User: The target is a NUDIX hydrolase family protein from Halalkalicoccus: MEPLQWFSTEEGLPSQPTVLQIRHGTKAFVSTANRVLLVKEQHTDGSPFWTLPGGGVKANESLAECLTRELFEELRCQAVIDKPVTTVWYAHSSKQKTFSVYTVFECSLLSIPESNEREGILEYQWLSPTSLPPTTLPQIRQIVESRSR

The starting antibody Fv, numbered sequentially along each chain, is: VH: DVQLQESGPSLVKPSQTLSLTCSVTGDSITSGAWSWIRKFPGNRLEYMGYVLYNGNTRYNPSLKSRISITRDTSKNQYYLDLNSVTTEDTATYYCANNLPTYWGQGTLVTVSA VL: DIVLTQSPATLSVTPGNSVSLSCRASQSVGPFLHWYQQKSHESPRLLIKYADFRLSGIPSRFSGSGSGTDFTLSINSVETEDFGMYFCQQTTNFPFTFGGGTKLEIK

A model of the two together, with the target as the first chain:
């Protein structure tokens, strides 16, 4: 996941219209005994990071269908999907300016997860909000820490 | 291993409330989904509803006005209340976790005058 | 509600022969179809989850297949302890629903 980047108009020239592409996705917030389920993935350069399980919405798919599919693909499990609790934004520095918006749902697992390396999931852990790995994505860290209050 | 054990009356009169307890050992009910399922004479199974780790519930619409599932996390127990029962509520009642993955042994409840 | 239709209702088999039990859903349930066994005077036991994943401790003669609307539980070389009721269950849409069951009995 690329770091957030913002467009600037500080140069004082008449701006050309900027076309932003927004990609939608879902993430699962699963907590138990004051721990949160996180998954370990890799950036394109191979460096690891931790995030919430989930991913992008496919055509003709509801948010709930997307999250159900992503949990099955990534963790070979199913969850009861409860209420949305927040959103997470990521900016991409591609040829076209692209943002990803993830709706985060509170969930409860119906089965024990199993990491699916073919889907890019290196491992999963139930992690304490007070001792998250340093490579946890900043936006995810903020969500996890704010909700552990 | 998770173990679930149902307890409560085996006989209930029509119009009364059926109340059952599920006692859970080997895991905490503050994790996962905890459900009630019943089996009617003739082998028909019905998923009645669940309570989640955070206390949220969901009930089968066929029972929505009569059913309540509650819990006591300090006792690691959860409960079924089914109001205004009729003889058609005669069934074996199971508590179960998650999928369900683990089932209690079941308790037969007969509704009869 | 998603209706699961199991067939046949009763299946008589001589031990040692192989059988297939069918479960058909009224609409797609994706892979979220599960199989349970219930012997007389026992609680249901989960055999197969997510169409084809056999749980630990379940004999390898049991296997599941299918996706979407048509699912099969196969038992290769049926043993005497296999007789009893078999139910399918979907967990795609709430309320989660069960099939009417297939009774596996000795021929």
């Amino acid at each position: 996941m690329e770091p957030l980047q913002w467009f600037s108009t500080e140069e004082g020239l008449p701006s050309q219209p900027t076309v932003l592409q927004i990609r939608h996705g879902t993430k699962a917030f699963v907590s138990t005994a004051n721990r949160v389920l996180l998954v370990k993935e890799q950036h394109t350069d191979g460096s690891p990071f931790w995030t919430l399980p989930g991913g992008g919405v496919k055509a003709n798919e509801s948010l709930a269908e997307c999250l159900t599919r992503e949990l099955f693909e990534e963790l070979r499990c199913q969850a009861v999907i409860d209420k949305p609790v927040t959103t997470v934004w990521y900016a991409h520095s591609s040829k076209q300016k692209t943002f990803s918006v993830y709706t985060v749902f509170e969930c409860s697992l119906l089965s024990i997860p199993e990491s699916n390396e073919r889907e890019g999931i290196l491992e999963y852990q139930w992690l304490s909000p007070t001792s998250l790995p340093p490579t946890t994505l900043p936006q995810i860290r903020q969500i996890v820490e704010s909700r552990s209050r | 291993d998770v173990q679930l054990q149902e307890s409560g009356p085996s006989l209930v009169k029509p119009s009364q409330t059926l109340s059952l307890t599920c006692s859970v050992t080997g895991d905490s009910i503050t994790s996962g989904a905890w459900s009630w399922i019943r089996k009617f004479p003739g082998n028909r199974l019905e998923y009645m509803g669940y309570v989640l780790y955070n206390g949220n519930t969901r009930y089968n619409p066929s029972l929505k006005s009569r059913i309540s599932i509650t819990r006591d996390t300090s006792k690691n127990q959860y409960y079924l209340d089914l109001n205004s029962v009729t003889t058609e509520d005669t069934a074996t009642y199971y508590c179960a976790n998650n999928l369900p993955t683990y089932w209690g042994q079941g308790t037969l409840v007969t509704v009869s005058a | 509600d998603i209706v699961l239709t199991q067939s046949p209702a009763t299946l008589s088999v001589t031990p040692g022969n192989s059988v297939s039990l069918s479960c058909r859903a009224s609409q797609s349930v994706g892979p979220f179809l599960h199989w349970y066994q219930q012997k007389s005077h026992e609680s249901p036991r989960l055999l197969i989850k997510y169409a084809d994943f056999r749980l630990s401790g379940i004999p390898s003669r049991f296997s599941g297949s299918g996706s979407g609307t048509d699912f099969t539980l196969s038992i290769n070389s049926v043993e005497t302890e296999d007789f009893g009721m078999y139910f399918c269950q979907q967990t795609t849409n709430f309320p989660f629903t069960f099939g009417g069951g297939t009774k596996l009995e000795i021929k």

Model: All structures and effects discussed here come from computation, not from experiment.

User: Does light-chain Y50R increase binding, decrease it or leave it unchanged?

Model: Predicted binding decreases sharply. In CDR-L2, Y50 rests against the target's F72, C77 and Q78, and hydrogen bonds to S111 and the Q78 backbone. With arginine, no reliable binding pose emerges. A flexible, charged chain is probably a poor substitute for that broad ring.

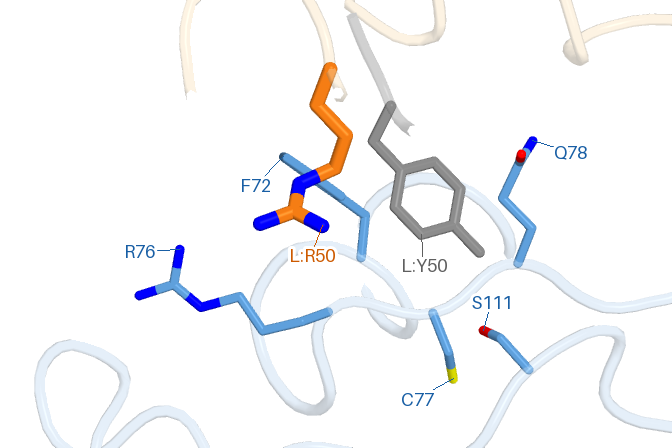
Light-chain Y50R near the target's F72, Q78 and S111, with the old side chain gray, the new one orange and target residues blue. Dashes in these pictures mark polar contacts in a single prediction; the text counts only contacts that most of the models share.

User: Imagine a version that differs only by heavy-chain L52A. How would its affinity compare?

Model: Its predicted affinity is far lower than the starting design's. L52, in CDR-H2, lies against V80 and S108 on the target's strands, while the alanine mutant cannot be placed with confidence. A lone methyl group presumably covers too little of this patch.

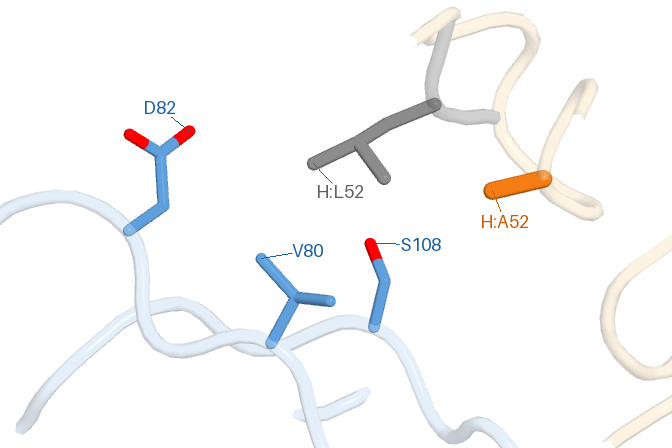
Heavy-chain L52A beside the target's V80, D82 and S108.

User: Would heavy-chain L52E/light-chain Y50S bind less well than the starting design?

Model: Yes, much less well in the prediction, again without a dependable pose. Glutamate puts a charge where leucine meets the target's V80, and serine lacks the ring that meets the target's F72. Either could be responsible.

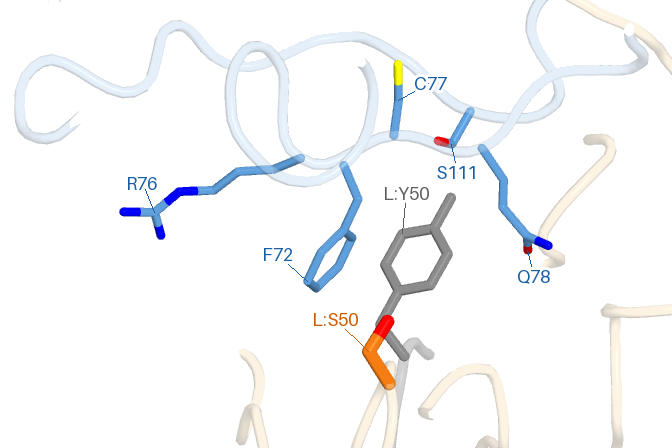
Light-chain Y50S with the target's F72, Q78 and S111.

User: Is heavy-chain W34S/light-chain F96Y a better binder than the starting design?

Model: Yes, it is predicted to be better, and it becomes the best design so far. Heavy-chain position 34, in CDR-H1, has no consistent target contact either way, and light-chain position 96, in CDR-L3, only grazes the target's L110 with either ring. Elsewhere, heavy-chain Y53 trades its contacts with the target's C107 and S108 for one with the target's A33. The contacts do not clearly explain the gain.

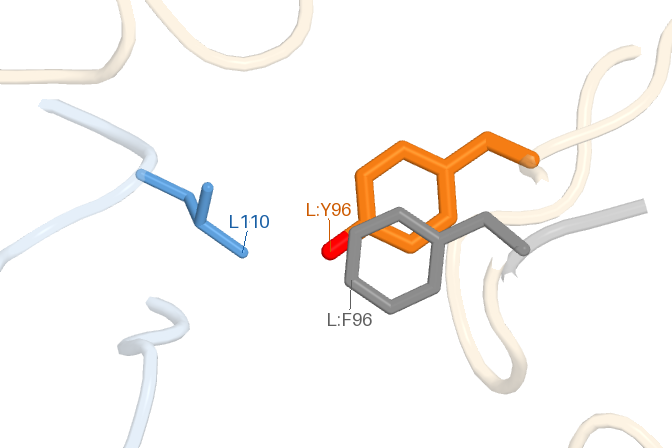
Light-chain F96Y near the target's L110.

User: How does light-chain P31A fare against the best design so far?

Model: It fares about equally in the prediction, so proline stays. Both residues touch the target's F72 from CDR-L1, suggesting that a small nonpolar side chain is enough here.

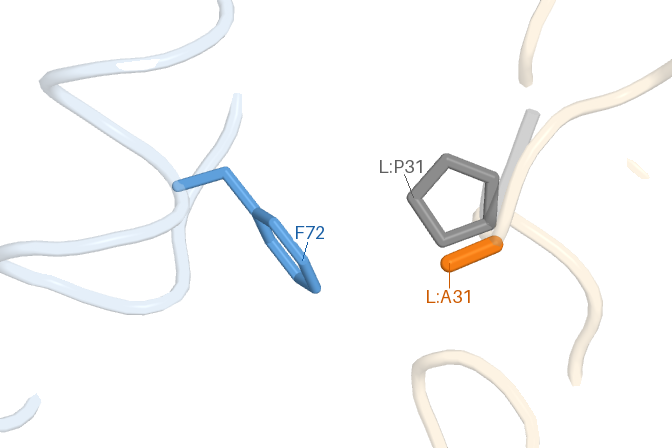
Light-chain P31A next to the target's F72.

User: What happens to binding if we go with heavy-chain G32V?

Model: Predicted binding improves, and the mutation is kept. Glycine in CDR-H1 offers only a backbone hydrogen bond to the target's L109. Valine exchanges that for packing along the target's L110, S111 and I112. Its branched, nonpolar side chain probably suits this largely hydrophobic loop.

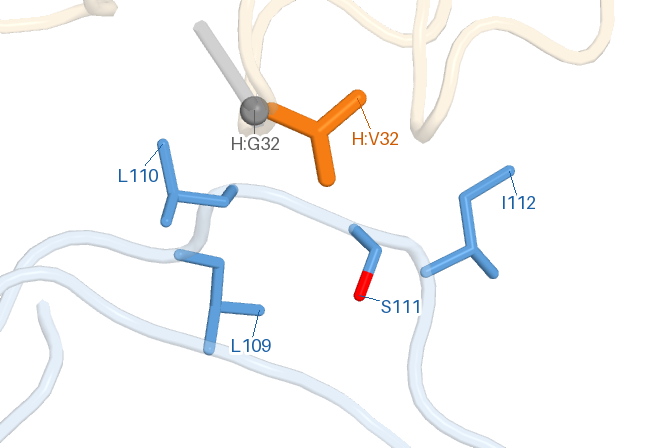
Heavy-chain G32V along the target's L109, L110, S111 and I112.

User: How would you classify the effect of heavy-chain L52I/light-chain Y96W?

Model: Predicted binding is essentially unchanged, and neither mutation is kept. Isoleucine retains leucine's contact with the target's V80 and also reaches S108. Tryptophan settles against the target's L110, which tyrosine only brushes. The added contacts bring no net benefit, though position 52 appears to tolerate another hydrophobic residue of the same size.

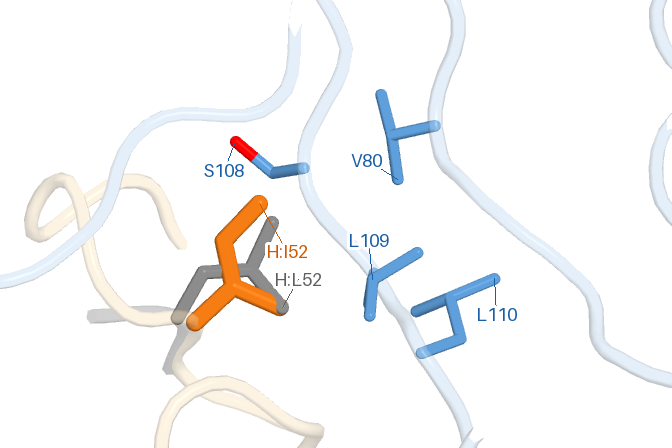
Heavy-chain L52I with the target's V80, S108, L109 and L110.

User: Suppose the best design so far carries light-chain F32K/Y50F. How would its affinity compare?

Model: The modelled affinity is lower, so both are dropped. F32, in CDR-L1, covers the target's T68, F72 and Q78, whereas lysine keeps only Q78. Phenylalanine at 50 preserves the packing on the target's F72, R76 and Q78 but has no hydroxyl to bond with S111. Heavy-chain contacts also rearrange, with losses at the target's L110 and I112. The cost cannot be assigned to one mutation.

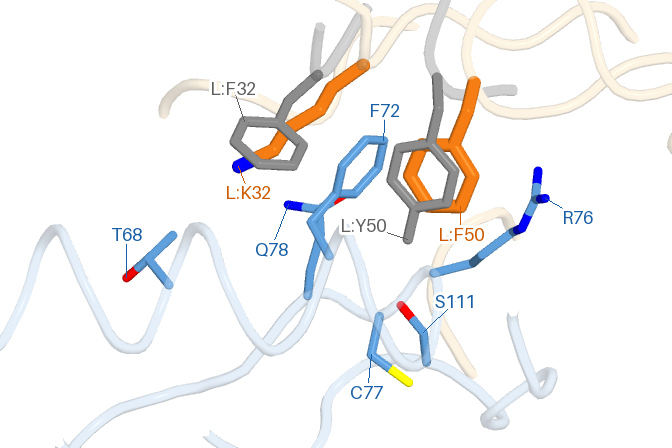
Light-chain F32K/Y50F near the target's T68, F72, Q78 and S111.

User: Would heavy-chain S31A/L99M bind less well than the best design so far?

Model: No, it is expected to bind about as well, and the design stays as it is. Alanine in CDR-H1 touches the target's T32 and W126 just as serine does. Methionine in CDR-H3 keeps leucine's contact with the target's S111, adding Q78 and a backbone hydrogen bond with L110. Lost hydrogen bonds from heavy-chain A33 and N54 may offset the gains.

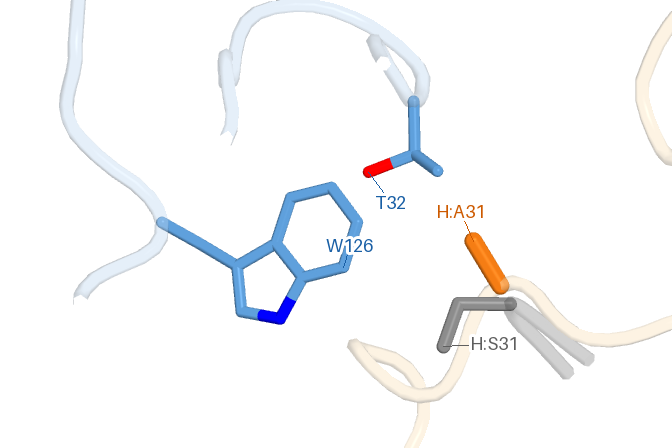
Heavy-chain S31A beside the target's T32 and W126.

User: Is heavy-chain P100N/light-chain F53Q a better binder than the best design so far?

Model: Yes, it is computed to be better, and both mutations carry forward. In CDR-L2, F53 hardly reaches the target's E114, while glutamine hydrogen bonds to both R76 and E114. An amide can donate and accept hydrogen bonds, which plausibly suits these oppositely charged residues. Position 100 in CDR-H3 has no lasting target contact before or after, but neighboring L99 gains packing on the target's Q78 and L110, so either mutation may contribute.

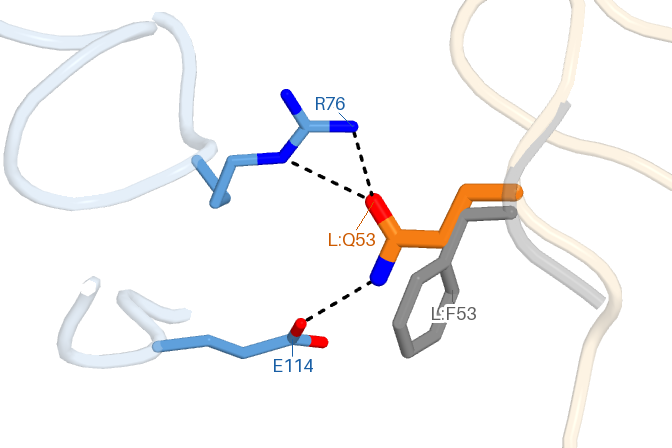
Light-chain F53Q with the target's R76 and E114.

User: How does heavy-chain A33F/Y50L fare by comparison?

Model: It fares worse in the prediction and is set aside. A33, in CDR-H1, touches the target's L110 and forms backbone hydrogen bonds with L109 and L110. Phenylalanine contacts the target's V80 and L110 but loses both bonds. In CDR-H2, leucine gives up Y50's contact with the target's L110. The pose shifts, and heavy-chain V32 leaves its loop contacts behind. The bulkier residue at 33 may hold the backbones apart, though it is not tested alone.

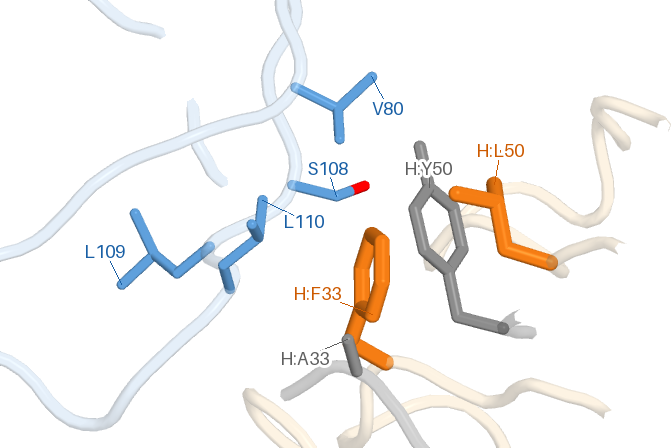
Heavy-chain A33F/Y50L near the target's V80, S108, L109 and L110.

User: What happens with heavy-chain N54R/light-chain Y50E?

Model: Predicted binding weakens, so neither is adopted. In CDR-H2, arginine swaps asparagine's hydrogen bond to the target's S108 for one to the target's S31. Glutamate at light-chain 50 still touches the target's F72 but loses R76, Q78 and the bond to S111. That looks like the likelier cause, although the two effects are not separated.

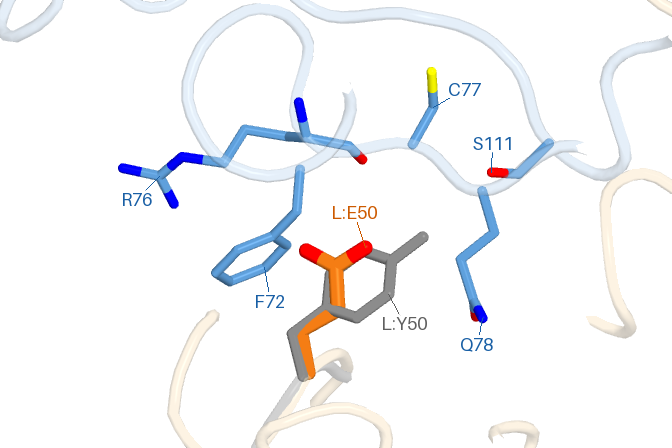
Light-chain Y50E with the target's F72, R76, Q78 and S111.

User: Is binding increased, decreased or unchanged by light-chain T91G?

Model: It is greatly decreased in the prediction, so threonine stays. T91, in CDR-L3, hydrogen bonds to the target's Q78 through both backbone and side chain, and glycine keeps only the backbone bond. Heavy-chain contacts with the target's S108, L110 and S111 are lost too. Threonine may help position the wider interface, and glycine may also loosen the loop.

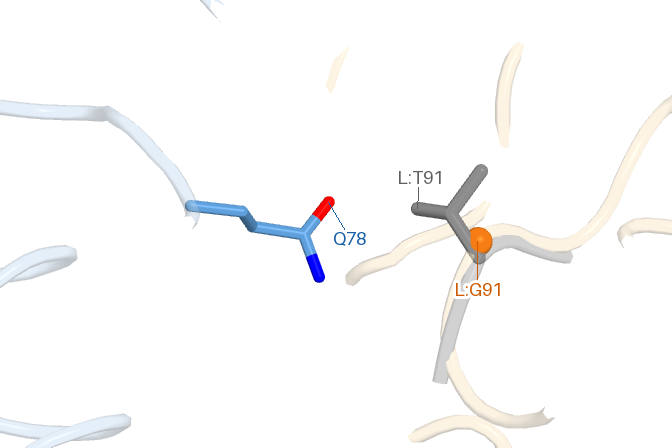
Light-chain T91G facing the target's Q78.

User: Picture the best design so far with light-chain Y50K/Y96F. How would its affinity compare?

Model: The computed affinity is much lower, and the mutant is not kept. Lysine touches the target's F72 and hydrogen bonds to the R76 backbone, but loses tyrosine's contacts with Q78 and S111. Light-chain Q53 also loses its bonds to the target's R76 and E114. Position 96 just skims the target's L110 either way, so suspicion falls mainly on Y50K.

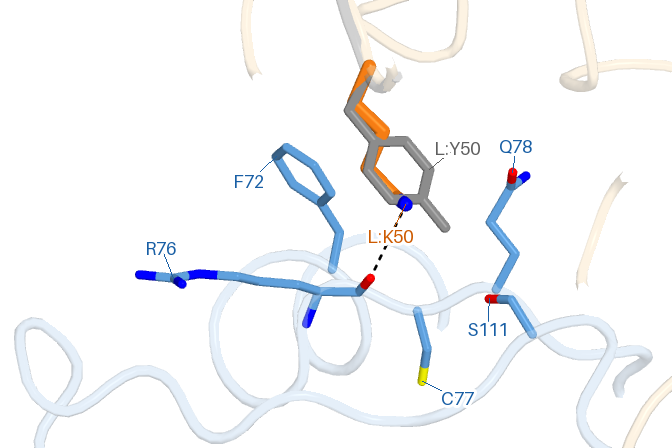
Light-chain Y50K near the target's F72, R76, Q78 and S111.

User: Which design is best overall?

Model: The one with heavy-chain G32V/W34S/P100N and light-chain F53Q/F96Y. It has a confidently modelled interface and is predicted to bind far better than the starting design: VH: DVQLQESGPSLVKPSQTLSLTCSVTGDSITSVASSWIRKFPGNRLEYMGYVLYNGNTRYNPSLKSRISITRDTSKNQYYLDLNSVTTEDTATYYCANNLNTYWGQGTLVTVSA VL: DIVLTQSPATLSVTPGNSVSLSCRASQSVGPFLHWYQQKSHESPRLLIKYADQRLSGIPSRFSGSGSGTDFTLSINSVETEDFGMYFCQQTTNFPYTFGGGTKLEIK

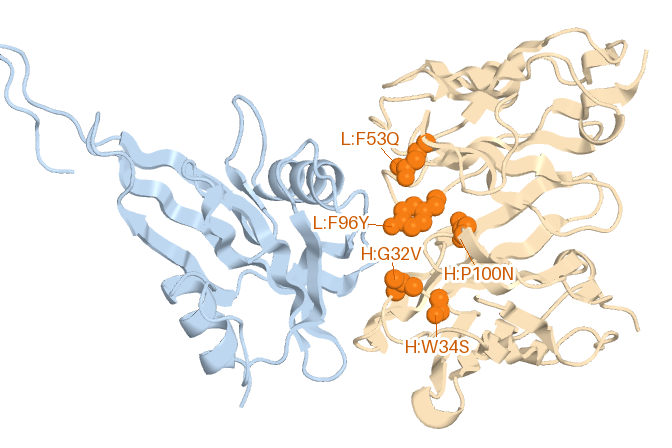
The final complex, with the target pale blue, the binder pale orange and side chains that differ from the start as orange spheres.

User: What does this target want from a binder?

Model: Around the target's F72 and Q78, the predictions favor aromatic rings at light-chain 32 and 50, with tyrosine at 50 also bonding to the target's S111. They favor light-chain T91 bonding to the target's Q78, and a polar residue such as light-chain Q53 at the target's R76 and E114, where light-chain K49 also forms a salt bridge with E114.

Along the target's L109 to I112, they favor nonpolar packing from heavy-chain V32, Y50 and L99, with a small heavy-chain A33 pairing backbone to backbone. The target's V80 is best met by leucine or isoleucine at heavy-chain 52.

They argue against shrinking heavy-chain 52 or light-chain 91, and against replacing light-chain Y50, especially with a charged residue. With weaker evidence from paired mutations, they also disfavor bulk at heavy-chain 33 and charge at heavy-chain 52 or light-chain 32.